# Fitting a nanobody to a ParE-like toxin

This site on a ParE-like toxin domain protein, from a bacterial type II toxin-antitoxin system, mixes nonpolar side chains with lysines and carboxylates across helices, strands and loops. The problem for a nanobody is to cover it without stripping water from polar groups that then find no partner. Every verdict on binding here, like every structure, is computed rather than measured.

Target: MTKVTHVTQTPSFKKAVKKLHKNQKSDLDKAVKELIKNPLLGEPKKGDLAFMRVYKFKMIKQLTLLGYCYEDDAVVLELLTFGSHENFYRDAKKLL

Starting nanobody: QVQLQESGGGLVQPGGSLRLSCAASGFTITDAWMYWVRQAPGEGREWVSVIDLDGDEKYYADSVKGRFTIARDNVKNTLYLLMDSLKSDDTAVYYCAAKVYEPGLYTLYDHWGQGTQVTVSS

This is the structural model for those sequences.
Amino acid sequence: MTKVTHVTQTPSFKKAVKKLHKNQKSDLDKAVKELIKNPLLGEPKKGDLAFMRVYKFKMIKQLTLLGYCYEDDAVVLELLTFGSHENFYRDAKKLL
Amino acid sequence: QVQLQESGGGLVQPGGSLRLSCAASGFTITDAWMYWVRQAPGEGREWVSVIDLDGDEKYYADSVKGRFTIARDNVKNTLYLLMDSLKSDDTAVYYCAAKVYEPGLYTLYDHWGQGTQVTVSS
């Protein structure tokens, strides 16, 4: 059983959440619930960003990227950041 | 305030049946992975069964497969464990537990009930 039992958040993720409206938070809830059920859904990244996976979802009809860490067979899901394509990768590089 | 309250335990003969209930309050049962865990005297806790938040996936420990059934009633916000073909080895305190997803907070919290005693006497 590879199900997640713990979820952690970076300060960057927490800051981004504070900017969201209620309907955006609801779409993020759906995305996070899907990742808790199957943390391998996101595309593993390569190079400098090899530490993370990226899950794409719609936030109020806008394509949004959610970056997270998950090691195979781990019980911890770490939420890193989210945003639009360009904003997301700029912000993810700051986590280095 | 989250609460889990178990009921339905008791004394039963080998081969008998019991139905345990766990009434949940302070959260919606469909936002949680719901568990039954048991602890026999002098032993560690042993997980028994789990139902995922969608209700589509149900899992059982090998020691109880084919004899125990986990179910939930989303209207009553209540988890059940139907125990059939009870054996003396099933004697334990049975706990209801939850890993609750909190909407808007993007995290999981653990909650436990107080337990209900099941005694299978032979």
């Amino acid at each position: 059983m590879t199900k997640v039992t713990h979820v952690t958040q970076t300060p960057s993720f927490k800051k981004a959440v504070k900017k969201l409206h209620k309907n955006q938070k609801s779409d993020l809830d759906k995305a996070v619930k899907e990742l808790i059920k199957n943390p391998l859904l996101g595309e593993p990244k390569k190079g400098d960003l090899a530490f993370m996976r990226v899950y794409k979802f719609k936030m109020i009809k806008q394509l949004t990227l959610l970056g997270y860490c998950y090691e195979d067979d781990a019980v911890v899901l770490e939420l890193l950041t989210f945003g639009s394509h360009e904003n997301f990768y700029r912000d993810a590089k700051k986590l280095l | 305030q989250v609460q889990l309250q178990e009921s339905g335990g008791g004394l039963v003969q080998p081969g008998g049946s019991l139905r345990l209930s766990c009434a949940a309050s302070g959260f919606t049962i469909t936002d949680a992975w719901m568990y039954w865990v048991r602890q026999a005297p002098g032993e560690g806790r042993e997980w028994v069964s789990v139902i995922d938040l969608d209700g589509d996936e149900k899992y059982y420990a090998d020691s109880v497969k084919g004899r125990f059934t986990i179910a939930r009633d989303n209207v009553k916000n209540t988890l059940y464990l139907l125990m059939d073909s009870l054996k003396s080895d099933d004697t334990a305190v049975y706990y209801c537990a939850a890993k609750v997803y909190e909407p808007g907070l993007y995290t999981l919290y653990d909650h436990w009930g107080q337990g209900t005693q099941v005694t299978v006497s032979s």

Numbering is sequential along each chain, not by an antibody scheme. Mutations are always in the binder, and each variant is built from and compared with the working design, the best so far.

## CDR1 and the target's polar surface

Think of Asp31Asn/Trp33Gln/Asp110Tyr as neutral for predicted binding. Binder position 31 trades a salt bridge with target Lys33 for a hydrogen bond. Trp33 rested against target Ile36, whereas Gln33 hydrogen-bonds to target Thr2, and Tyr110 in CDR3 only grazes target Thr5. Elsewhere, binder Leu53 meets target Lys37, binder Asp54 pairs with target Lys33, and binder Lys99 leaves target Thr5. Gains and losses may cancel, and the start remains the working design.

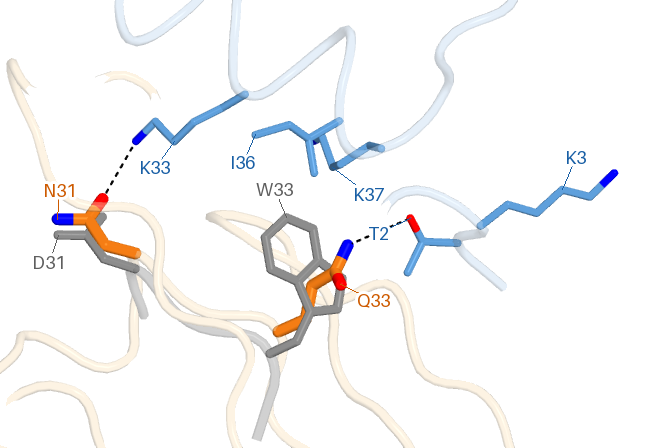
Trp33Gln and Asp31Asn, with old side chains gray, new ones orange, and target residues including Thr2, Lys33 and Ile36 blue. The close-ups each come from a single predicted structure, whose polar contacts are dashed; the discussion ignores those that don't recur across predictions.

## CDR3 and its neighbours along the helices

In the Asp31Glu/Tyr106Arg variant, the predicted interaction is greatly weakened, with no reliable bound arrangement. Tyr106 in CDR3 had nestled among target Phe13, Val17, Leu28, Asp29 and Val32. Glu31 keeps the charge that paired with target Lys33, so arginine in that largely nonpolar pocket is the likelier problem, though it is not tested alone.

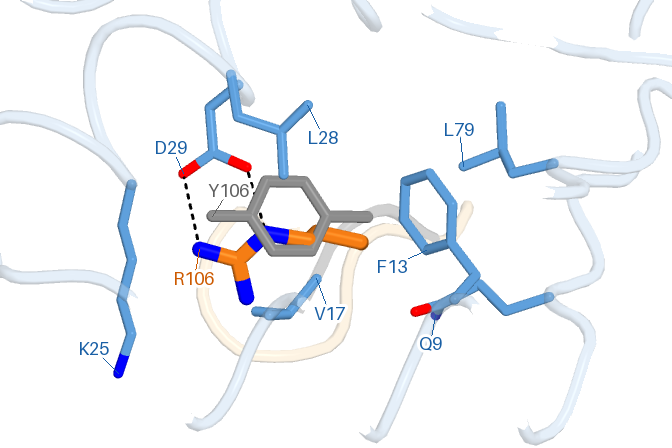
Tyr106Arg beside target Phe13, Val17, Leu28 and Asp29.

For Tyr106Phe, the computed call is no real difference. Removing the hydroxyl costs a hydrogen bond to the backbone of target Lys25, and contact with target Val32 lapses. The ring still fills the pocket and the backbone still bonds to target Gln9, suggesting that the hydroxyl is dispensable. The working design keeps tyrosine.

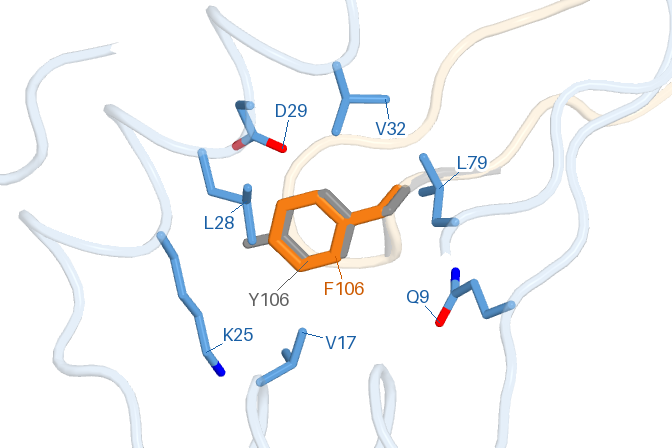
Tyr106Phe with target Gln9, Lys25, Leu28 and Val32.

With Asp52Lys/Pro103Glu/Gly104Asp installed, the nanobody is expected to be a far inferior binder, and its placement becomes uncertain. Asp52 in CDR2 had no steady contact, but in CDR3 Pro103 brushed target Asp29 and Gly104 bonded to it through the backbone. New carboxylates there could repel that aspartate, and replacing proline and glycine could reshape the loop.

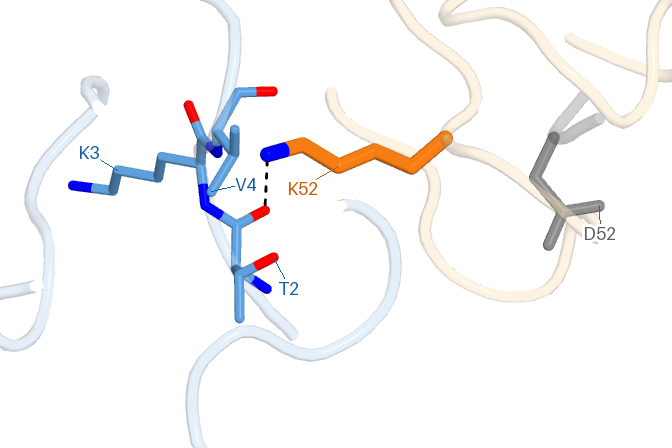
Asp52Lys near target Thr2, Lys3 and Val4.

Asp54Tyr/Tyr101Gly/Tyr106Asp renders the nanobody much less potent in predicted binding. It removes the CDR2 carboxylate that paired with target Lys37, the pocket ring, and the Tyr101 ring that lay across target Asp29, Lys33 and Ile36. No dependable complex emerges, and any of these losses could be responsible.

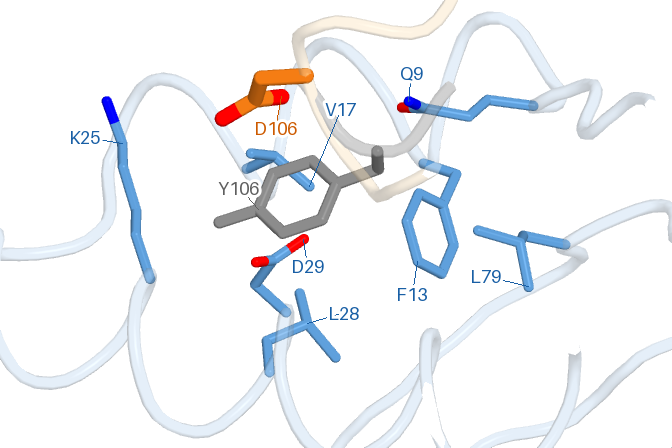
Tyr106Asp among target Phe13, Val17, Leu28 and Asp29.

The modelled grip of Asp31Tyr/Leu105Asp/Tyr106Pro loosens. Binder residues 105 and 106 both made backbone hydrogen bonds to target Gln9. Proline lacks an amide hydrogen and may disturb that pairing, while the aromatic ring at 106 and the charge facing target Lys33 also go. The new geometry is too uncertain to confirm this.

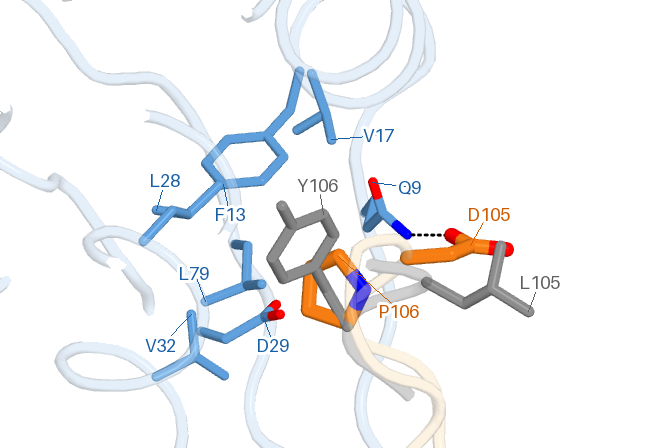
Tyr106Pro and Leu105Asp with target Gln9, Phe13 and Leu28.

Think of Trp33Leu/Tyr59Val/Tyr101Trp as a large downgrade to predicted binding. Binder Trp33 and Tyr101 both leaned on target Ile36, and Tyr101 also hydrogen-bonded to target Asp29, while Tyr59 in CDR2 only skimmed target Met1. Shrinking one neighbour of that isoleucine and enlarging the other may spoil the fit, although there is no trustworthy structure to check.

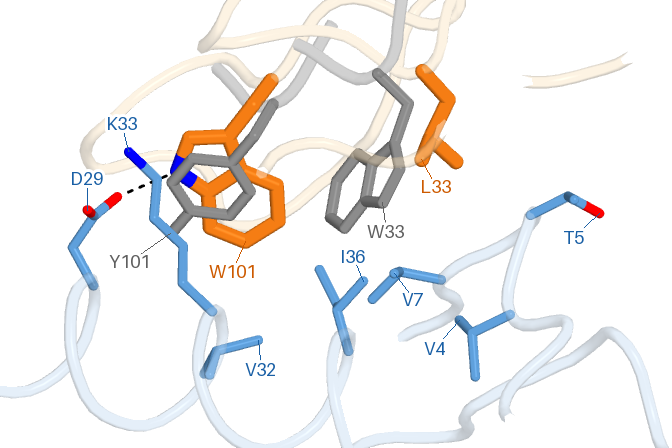
Tyr101Trp and Trp33Leu around target Asp29, Lys33 and Ile36.

In the Asp52Asn/Tyr106Phe/Thr107Arg variant, the computed interaction is weakened. Asn52 finds no steady partner, Phe106 occupies the pocket, and Arg107, like the threonine, hardly reaches target Val7 and Gln9. Binder Trp33, however, moves from target Ile36 to target Lys3 and Val4. Since Tyr106Phe alone is neutral, suspicion falls on the other mutations or the combination.

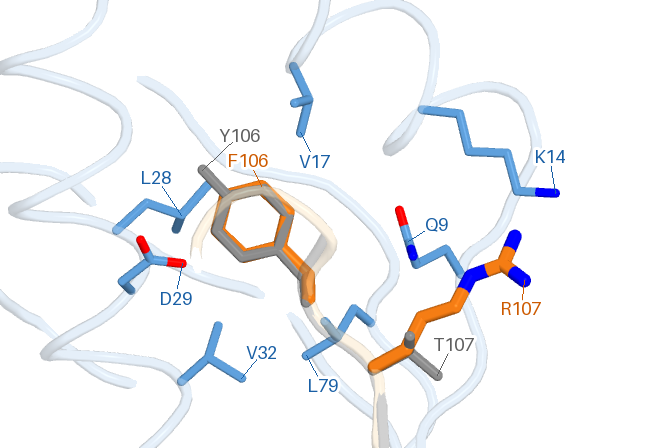
Tyr106Phe and Thr107Arg with target Gln9, Lys14 and Leu28.

For Asp31Asn/Leu105Glu, the predicted call is better. Asn31 hydrogen-bonds to target Lys33 in place of the salt bridge, and Glu105 keeps leucine's backbone bond to target Gln9. These contacts do not explain the gain, and neither mutation can take sole credit. Both enter the working design.

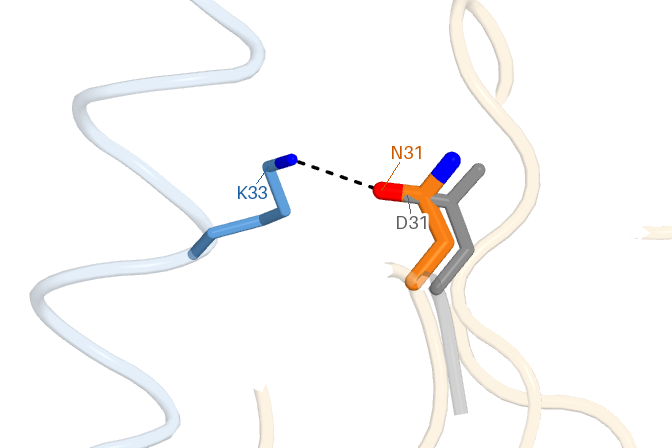
Asp31Asn facing target Lys33.

## Around the target's N-terminal segment

With Lys99Leu installed, the nanobody is predicted to be a superior binder. Both side chains, at the base of CDR3, sit against target Thr5. Leucine plausibly offers that contact without the cost of partly burying a charge. It is carried forward.

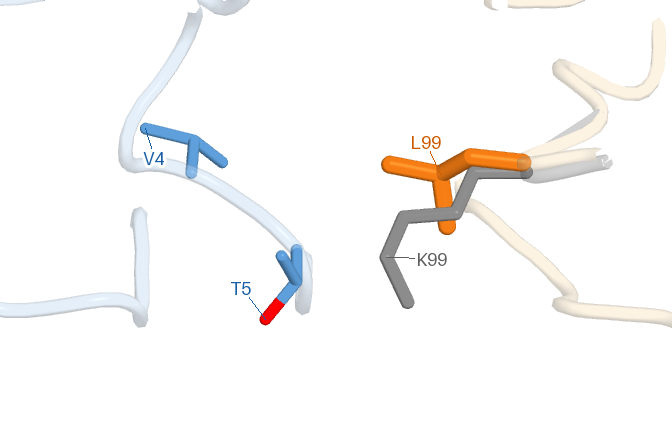
Lys99Leu beside target Val4 and Thr5.

Asp110Tyr renders the nanobody far less potent in modelled binding. Binder Asp110 had no steady target contact, and the variant cannot be placed with confidence, so contacts offer no explanation. The same mutation was part of a neutral variant earlier, which suggests that its effect depends on the surrounding sequence.

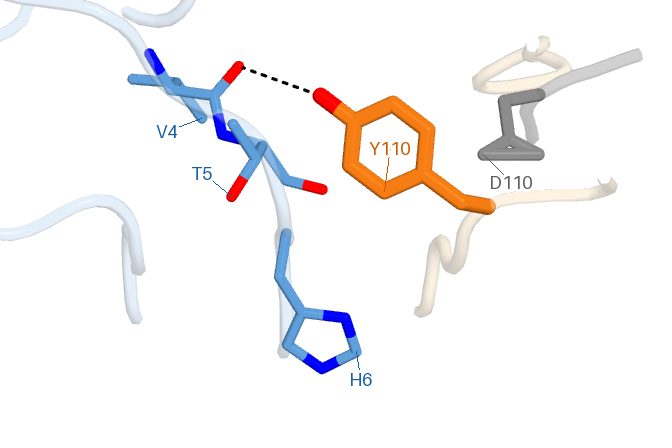
Asp110Tyr near target Val4, Thr5 and His6.

The predicted grip of the Asp52Met variant loosens. Neither side chain at this CDR2 position touches the target consistently. Aspartate might help shape the loop or simply suit solvent better, but the contacts cannot tell us.

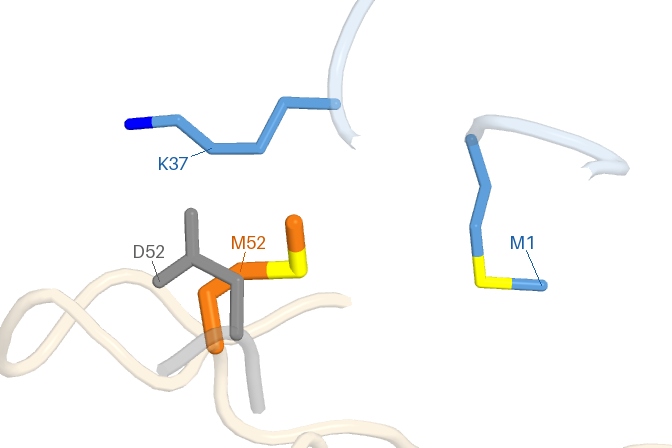
Asp52Met with target Met1 and Lys37.

## CDR2 and CDR3 across the site

Think of Asp54Tyr/Tyr101Asn/Gly104His as a severe downgrade to computed binding, with no credible docked arrangement. Tyr54 cannot keep the salt bridge to target Lys37, and Asn101 offers much less surface to target Lys33 and Ile36. Histidine may also crowd the turn where binder Gly104 bonded to target Asp29.

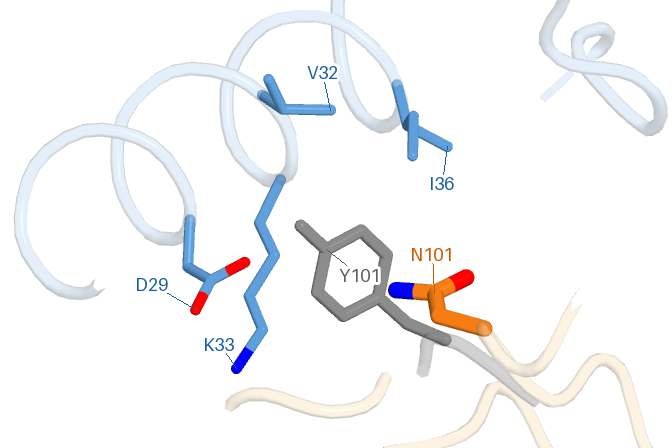
Tyr101Asn laid onto the earlier design's pose, with target Asp29, Val32, Lys33 and Ile36.

In the Tyr59Ile/Tyr106Phe/Asp110Tyr variant, the predicted interaction is strengthened. Ile59 keeps the contact that Tyr59 makes with target Met1 in the working design, and Tyr110 now settles against target Thr5. Phe106 stays in the pocket but loses its hydrogen bonds and its contact with target Val32, and binder Thr107 loses a bond to the backbone of target Val7.

The added packing may outweigh those losses. Yet Asp110Tyr alone does badly on this same design, so the credit belongs to the combination. All three mutations are carried forward.

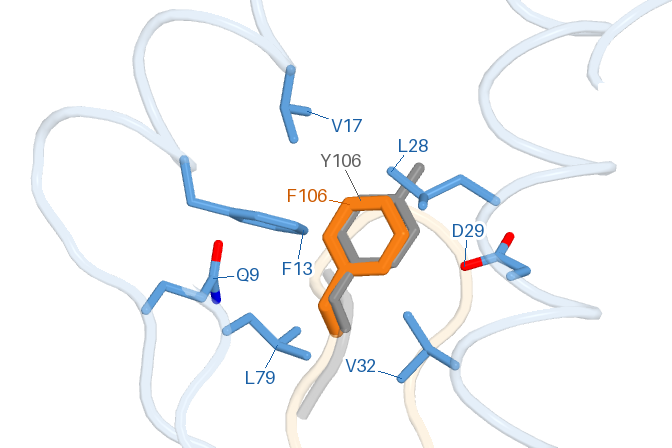
Tyr106Phe among target Gln9, Phe13, Val17 and Leu28.

For Leu53Asn/Phe106Val/Leu108Asn, the computed call is far worse, and the binding geometry is unresolved. Binder Leu53 lay against target Lys33, and Leu108 covered target Val4, Thr5, Val7 and Ile36. Asparagine is a polar substitute for both, and Val106 probably cannot reach as deep as a ring, so lost hydrophobic packing is a reasonable reading.

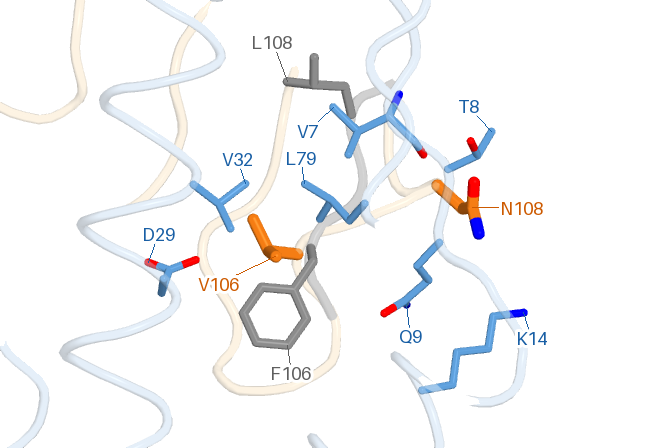
Phe106Val and Leu108Asn with target Val7, Gln9, Asp29 and Val32.

With Trp33Gln/Leu53Met/Phe106Tyr installed, the nanobody is expected to be an inferior binder. Tyr106 regains its hydrogen bonds to target Gln9 and Lys25, but Gln33 leaves target Thr2 and Ile36 for Met1, and Met53 loses target Lys33. Binder Asp52 and Glu57 also gather at target Met1 as framework Trp47 lets go. The restored bonds apparently do not repay the packing lost along the helix, though no mutation is isolated.

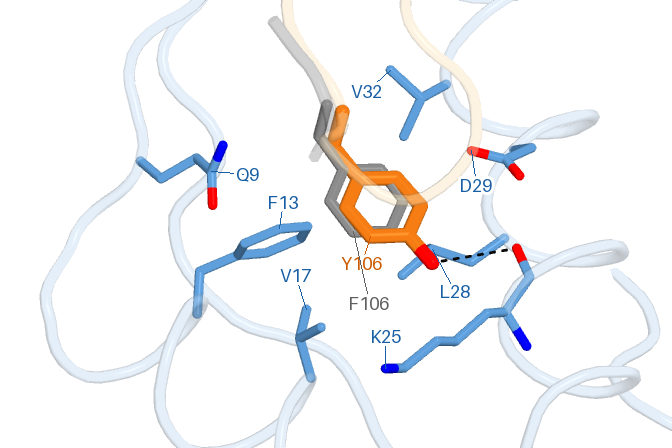
Phe106Tyr with target Gln9, Phe13, Lys25 and Val32.

## The whole interface

The best design overall carries Asp31Asn/Tyr59Ile/Lys99Leu/Leu105Glu/Tyr106Phe/Asp110Tyr. Its complex is confidently modelled, and it is predicted to bind far better than the start.

Final nanobody: QVQLQESGGGLVQPGGSLRLSCAASGFTITNAWMYWVRQAPGEGREWVSVIDLDGDEKIYADSVKGRFTIARDNVKNTLYLLMDSLKSDDTAVYYCAALVYEPGEFTLYYHWGQGTQVTVSS

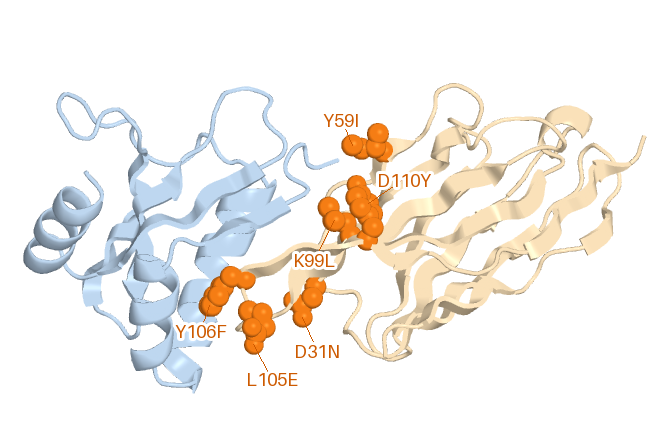
The final complex, with the target pale blue, the binder pale orange and side chains that differ from the start as orange spheres.

The predictions favor an interface carried by CDR3. Binder position 106 wants phenylalanine or tyrosine against target Phe13, Val17 and Leu28. The favored designs keep Tyr101 along the helix, Gly104 beside target Asp29, a backbone bond from 105 to target Gln9, and Leu108 spanning target Val7 and Ile36. Leucine is preferred over lysine at binder position 99.

Around that core, they keep binder Trp33 on target Ile36, Asn31 and Leu53 at target Lys33, and acidic Asp54 opposite target Lys37, although the evidence here comes from grouped mutations. They disfavor charged or small residues at 106, added acids at 103 and 104, and methionine in place of Asp52. Avoid treating Tyr110 as a gain by itself: its predicted benefit appears only together with Ile59 and Phe106.